Designing a minibinder against an HPr-rel-A system PqqD family protein

How does a helical protein grip a patch of strands and loops that is partly oily and partly polar? That is the problem posed by our target, an HPr-rel-A system PqqD family protein from Bacteroidota. The site mixes phenylalanines and a proline with serines, aspartates and exposed backbone, and polar groups that give up water generally need new partners.

The target sequence, possibly one domain of the protein, is: MLKIKKNIAISDSGFVFDPGTGDSYTLNPTGLEIIQLIKSGKSYEEILQEMSAKYEMDGESFERYFYDFTSMLKQMRLTENHGED

Our starting minibinder, 93 residues long, is: SKEAEKLAEKLKKVEGDTLEALEKFKASKDKKEKAKLQKKIDKLTDRVEDLLKKFMKVVSSDDEELQEIIRNFKSFIKFLKVVLKEIKEDMSQ

Predicted starting complex, target first:
């Protein structure tokens, strides 16, 4: 299960600050919604349901977008997955 | 130096206090509490800026480790200015 670092600060407009590294990033509105759902502890299926209902996305398109987005979060070191590669 | 270490310690403390106040602001449903927190966050942001200016005066440009601390807190101040603008918009509605 993917988890976001607890100490990450995120603005309402999607500006992200990591106090541990000093790095900052900007998320688009969709990315901001997804990261907030992840932080709230929602499963992939719950996130798919909420995003599909809101944006009329088919499940295959969302799955690819979600995978790409979470891969980006890992590259930016915003995730807390101990023991993963 | 000992003065630089003391200022860095104060910066980290104020950073933590500011982030805590921001979390309380986001969680609050009480307009009076949110207004109090907005003023607190304003004061803490000014404090971070003041401490960083003092820190920069006592840190050698040759000390890469301390220069990294400066860059990190400059980034934090940028974040705070974005959030303060959002707080002002939220409180005016």
């Amino acid at each position: 299960m993917l988890k976001i670092k607890k100490n990450i600060a995120i603005s309402d407009s999607g500006f992200v600050f990591d106090p541990g590294t000093g790095d900052s990033y900007t998320l688009n509105p969709t990315g901001l919604e997804i990261i907030q759902l992840i932080k709230s502890g929602k499963s992939y299926e719950e996130i798919l349901q909420e995003m599909s209902a809101k944006y009329e996305m088919d499940g295959e398109s969302f799955e690819r977008y979600f995978y790409d987005f979470t891969s980006m979060l890992k590259q930016m070191r915003l995730t807390e997955n101990h023991g993963e590669d | 130096s000992k003065e630089a270490e003391k200022l860095a310690e104060k910066l980290k403390k104020v950073e933590g206090d500011t982030l805590e106040a921001l979390e309380k602001f986001k969680a609050s449903k009480d307009k009076k509490e949110k207004a109090k927190l907005q003023k607190k966050i304003d004061k803490l942001t000014d404090r971070v800026e003041d401490l960083l200016k003092k820190f920069m005066k006592v840190v050698s440009s040759d000390d890469e480790e301390l220069q990294e601390i400066i860059r990190n807190f400059k980034s934090f101040i940028k974040f705070l200015k974005v959030v303060l603008k959002e707080i002002k918009e939220d409180m005016s509605q």

Every structure and every effect on binding here comes from computation, not experiment.

At the start, the binder's first helix sets Leu19 against target Pro19, while its Lys12 and Lys26 hydrogen bond to target backbone. Its third helix covers target Phe15 and Phe17 and reaches the loops around target Ser13 and Gly22. Each round mutates the baseline, the best design up to that point.

We begin with phenylalanine 79 to tyrosine and glutamate 86 to aspartate. This binder is predicted to be a weaker hit than the baseline. Binder Phe79 lies against target Ala9, Ile10, Phe15 and Phe17, and binder Glu86 hydrogen bonds along the target's Ser11 to Ser13. The variant cannot be placed reliably. An added hydroxyl may suit that oily patch poorly, or the shorter acid may fall short of its partners.

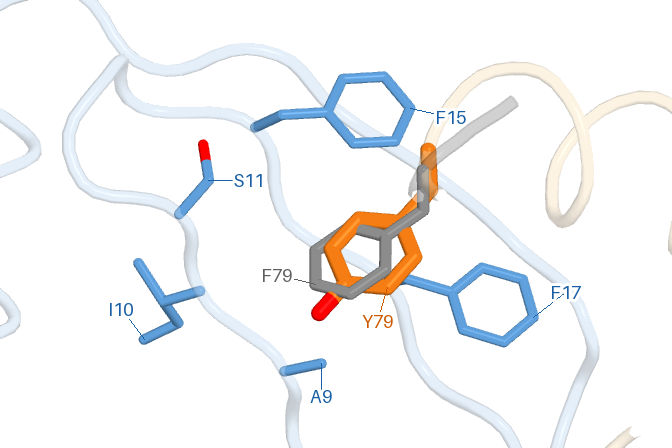
Phenylalanine 79 to tyrosine, with the old side chain gray, the new one orange, and target residues including Phe15 and Phe17 blue. These views use one predicted model apiece and draw its polar contacts as dashes; the text goes by what most predictions agree on, which may be fewer bonds.

Next come valine 82 to isoleucine and glutamate 86 to threonine. The model says the pair weakens the interface. Binder Val82 touches target Phe15, and with no trustworthy structure for the variant, we can only suspect crowding there or threonine's inability to reach glutamate's partners.

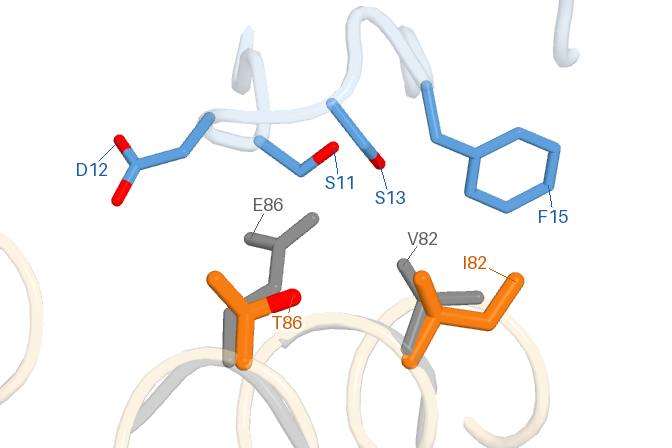
Valine 82 to isoleucine and glutamate 86 to threonine, overlaid on the earlier pose near target Ser11, Asp12, Ser13 and Phe15.

Now take asparagine 72 to histidine. This variant is predicted to bind better, and becomes the baseline. Asparagine touches only target Gly22, whereas the larger ring also reaches target Pro19. Next door, binder Arg71 gains a salt bridge with target Asp23 and hydrogen bonds to the backbone of target Thr21 and Gly22, so part of the benefit may be indirect.

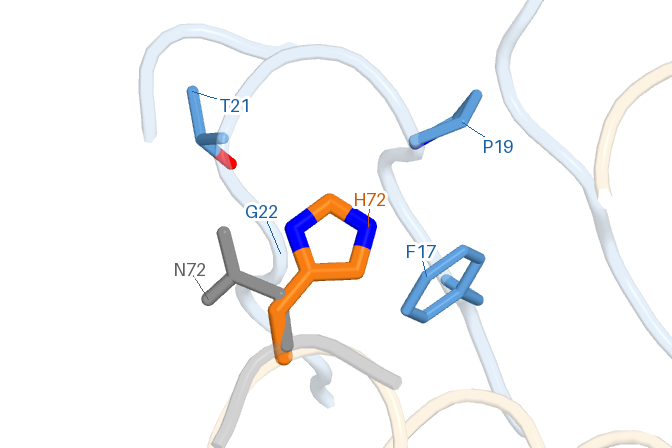
Asparagine 72 to histidine, beside target Phe17, Pro19, Thr21 and Gly22.

We then change glutamate 15 to glutamine and phenylalanine 76 to leucine. This binder is a far stronger predicted hit, and both mutations are kept. Where glutamate only grazes the target, Gln15 rests on target Pro19 and hydrogen bonds to its backbone, plausibly because an amide can donate a hydrogen bond and a carboxylate cannot. Binder Leu76 preserves the contact with target Phe17, and binder His72 trades packing against Pro19 for a bond to its backbone. We cannot divide the credit between the mutations.

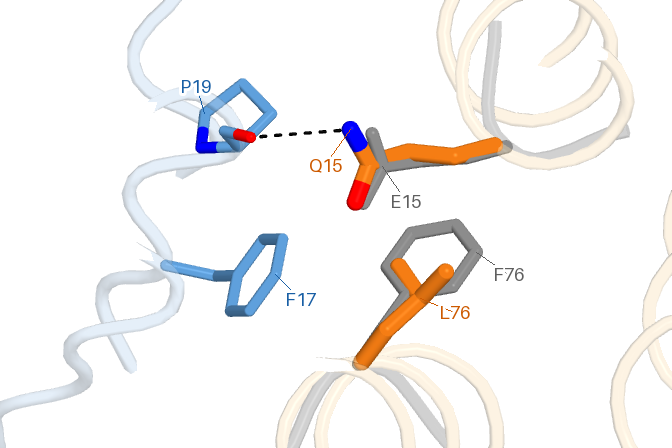
Glutamate 15 to glutamine and phenylalanine 76 to leucine, beside target Phe17 and Pro19.

The next round pairs lysine 26 to methionine with glutamate 86 to tyrosine. The model says they greatly weaken the interface, and offers no dependable arrangement. Methionine cannot make lysine's hydrogen bond to the backbone of target Ile10, and tyrosine probably cannot mimic a carboxylate at target Asp12 and Ser13. Either loss could be responsible.

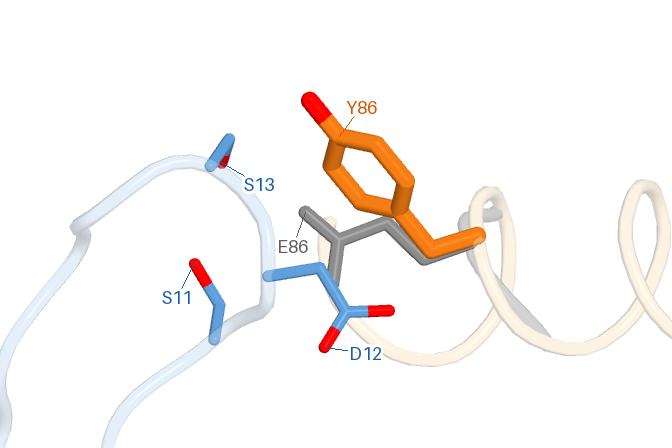
Glutamate 86 to tyrosine, overlaid on the earlier pose near target Ser11, Asp12 and Ser13.

What about phenylalanine 79 to valine, alone? The variant is predicted to bind far worse. The baseline's ring spans target Ala9, Ile10, Ser11, Phe15 and Phe17, and without it the binding geometry is uncertain. Valine is hydrophobic too, but presumably too small to bridge that surface.

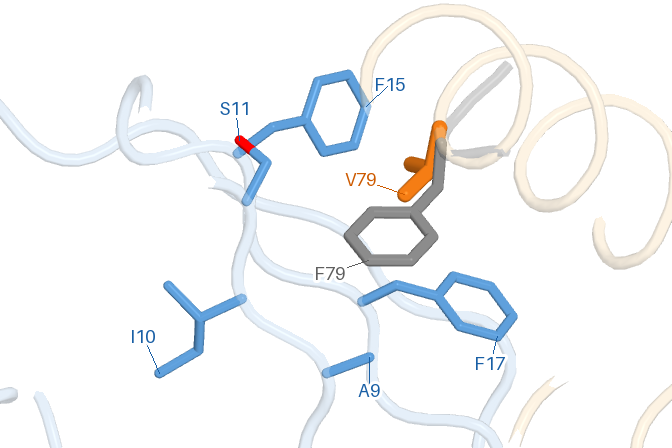
Phenylalanine 79 to valine, overlaid on the earlier pose near target Ala9, Ile10, Ser11, Phe15 and Phe17.

Now glutamine 15 to methionine. This binder is computed to be a far weaker hit. Methionine touches target Phe17 as well as Pro19, and binder Ser75 and Glu86 even gain hydrogen bonds, but glutamine's bond to the Pro19 backbone is gone. That suggests a well-placed donor matters more here than extra oily contact.

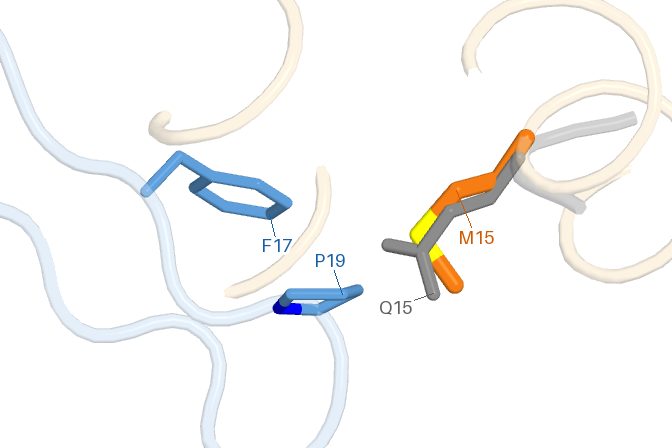
Glutamine 15 to methionine, beside target Phe17 and Pro19.

We turn to serine 75 to asparagine. The model says the interface is about as strong as before, so the baseline stays. Asparagine retains serine's contact with target Phe17, reaches target Ser24 and bonds to the backbone of target Gly22. Perhaps the cost of stripping water from the amide offsets these additions.

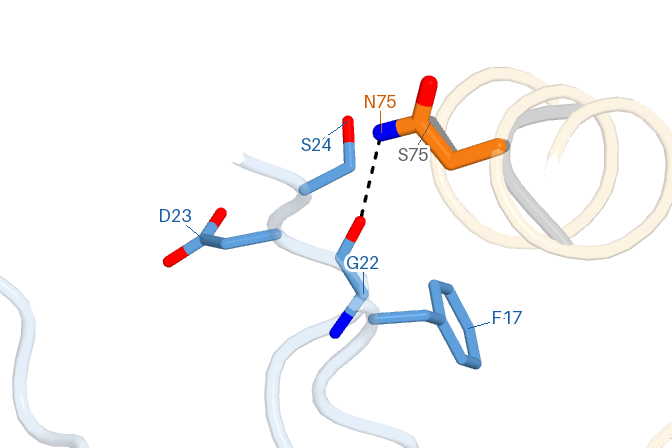
Serine 75 to asparagine, beside target Phe17, Gly22, Asp23 and Ser24.

Next is histidine 72 to asparagine, the starting residue. This variant is expected to bind far worse. Histidine touches target Gly22 and bonds to the backbone of target Pro19, while the variant has no reliable placement. As in the earlier exchange at this position, the ring seems to fit this loop better than the shorter amide.

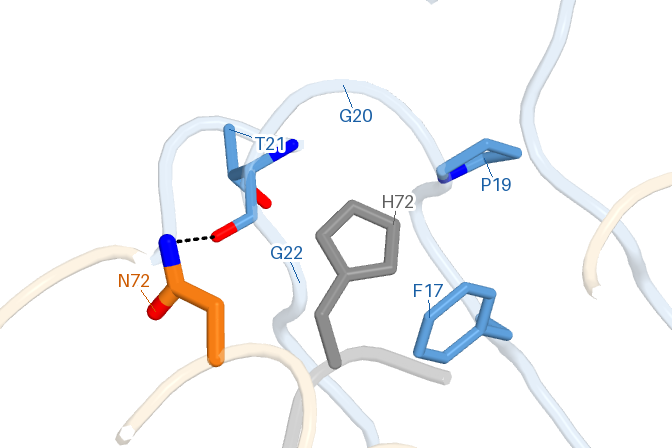
Histidine 72 to asparagine, beside target Phe17 and Pro19 through Gly22.

Consider arginine 71 to methionine with valine 83 to asparagine. This binder is a far weaker predicted hit, and its position on the target is unresolved. Methionine has neither the charge for target Asp23 nor donors for the neighboring backbone, and asparagine puts a polar group where valine meets target Ser11. Both may contribute.

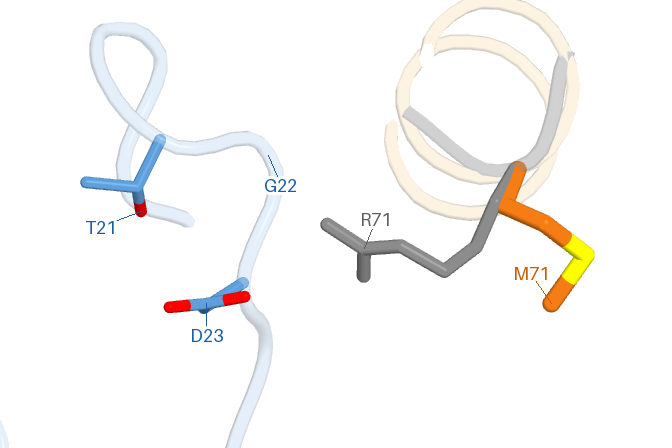
Arginine 71 to methionine, overlaid on the earlier pose near target Thr21, Gly22 and Asp23.

Then we have glutamine 15 to phenylalanine and arginine 71 to asparagine. The model says the interface is much weakened. Lacking a credible complex, we reason from chemistry: phenylalanine cannot hydrogen bond to the backbone of target Pro19, and short, neutral asparagine cannot form a salt bridge with target Asp23.

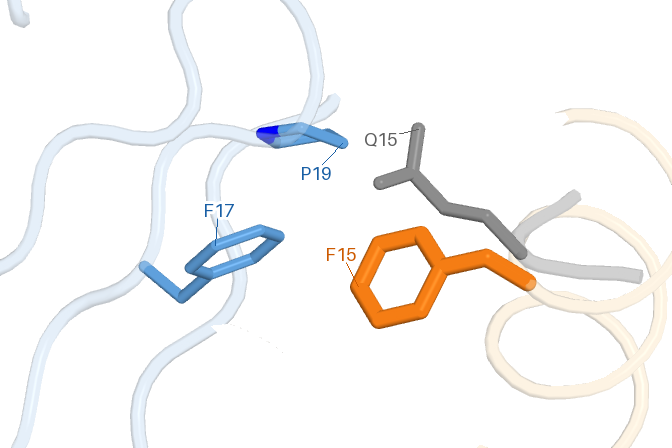
Glutamine 15 to phenylalanine, overlaid on the earlier pose near target Phe17 and Pro19.

Now leucine 22 to valine arrives together with serine 75 to asparagine. The variant is predicted to bind better, and both mutations enter the baseline. Binder Asn75 again adds contacts with target Ser24 and Gly22. Binder His72 now touches target Phe17 and binder Glu86 bonds to target Ser11, which binder Val83 leaves. Neither residue at binder position 22 contacts the target consistently. Since Asn75 alone makes little difference, valine may help by shifting how the helices sit, on its own or in concert with Asn75.

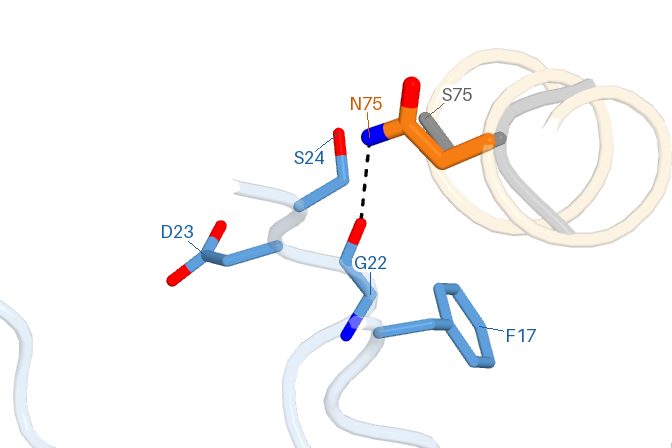
Serine 75 to asparagine, with target Phe17 and Gly22 through Ser24.

Next, leucine 19 to isoleucine and lysine 78 to phenylalanine. This binder is modelled as a far weaker hit. Isoleucine keeps the contact with target Pro19 and adds target Phe17, while phenylalanine lies against target Phe15 as lysine does. The contacts do not explain the drop.

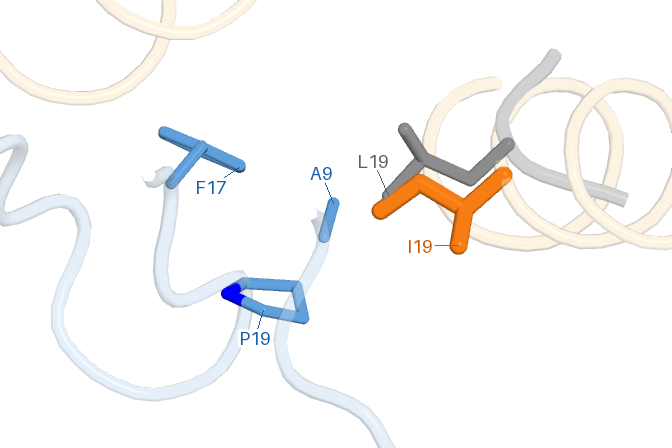
Leucine 19 to isoleucine, beside target Ala9, Phe17 and Pro19.

We move to asparagine 75 to serine and lysine 78 to valine. The model says they weaken the interface. Serine gives up target Ser24 and the bond to target Gly22, and target Phe17 loses binder His72 while gaining binder Leu19. Valine still touches target Phe15. The loss of Asn75 may matter, but so may valine's poor fit to a helix.

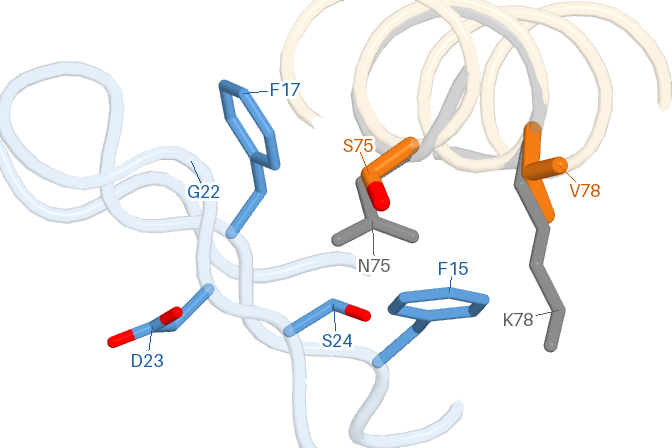
Asparagine 75 to serine and lysine 78 to valine, beside target Phe15, Phe17 and Gly22 through Ser24.

Take phenylalanine 55 to tyrosine. The variant is predicted to bind about as well, and is not kept. This position is on the binder's second helix, where neither ring makes lasting contact with the target, which probably explains the indifference.

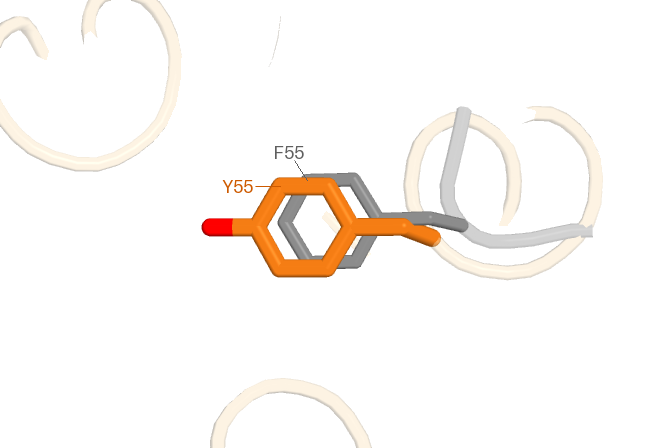
Phenylalanine 55 to tyrosine, with no target residue near enough to draw.

Now arginine 71 to lysine and phenylalanine 79 to leucine. This binder is predicted to be a far weaker hit, with no well-defined bound structure. Lysine keeps the charge but lacks arginine's spread of donors for the backbone of target Thr21 and Gly22. Leucine stays oily but offers target Phe15 and Phe17 no flat ring. Either difference could be to blame.

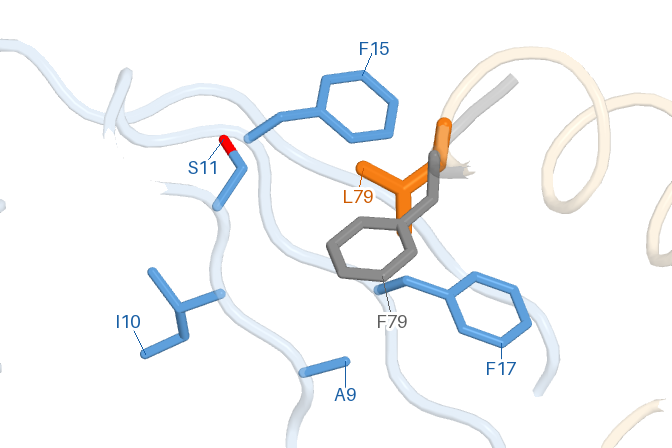
Phenylalanine 79 to leucine, overlaid on the earlier pose near target Ala9, Ile10, Ser11, Phe15 and Phe17.

The best design overall therefore carries Gln15, Val22, His72, Asn75 and Leu76. It is predicted to bind far better than the start, through a confidently modelled interface.

Its sequence is: SKEAEKLAEKLKKVQGDTLEAVEKFKASKDKKEKAKLQKKIDKLTDRVEDLLKKFMKVVSSDDEELQEIIRHFKNLIKFLKVVLKEIKEDMSQ

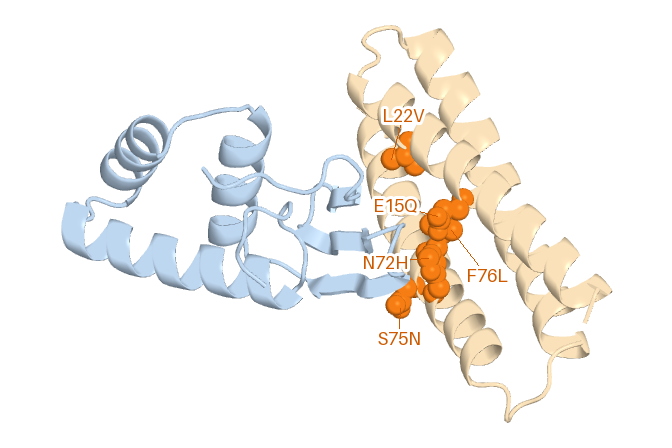
The final complex, with the target pale blue, the binder pale orange, and side chains that differ from the start as orange spheres.

So what does this target want? The predictions favor a broad hydrophobic center bordered by hydrogen bonds to target backbone. Single mutations make the clearest case for three binder residues: phenylalanine at 79 across target Phe15 and Phe17, and glutamine at 15 and histidine at 72, both bonding to the backbone of target Pro19.

Paired mutations give more tentative support to the binder's arginine at 71, facing target Asp23, its glutamate at 86, despite the like charge of target Asp12, and its lysine at 26, reaching target Ile10. Leucine at 76 and asparagine at 75 suit target Phe17, though the asparagine appears in an improved design only alongside valine at 22. The predictions argue against shrinking the central ring, shortening the polar side chains that reach the loops, or trading a backbone hydrogen bond for more hydrophobic contact.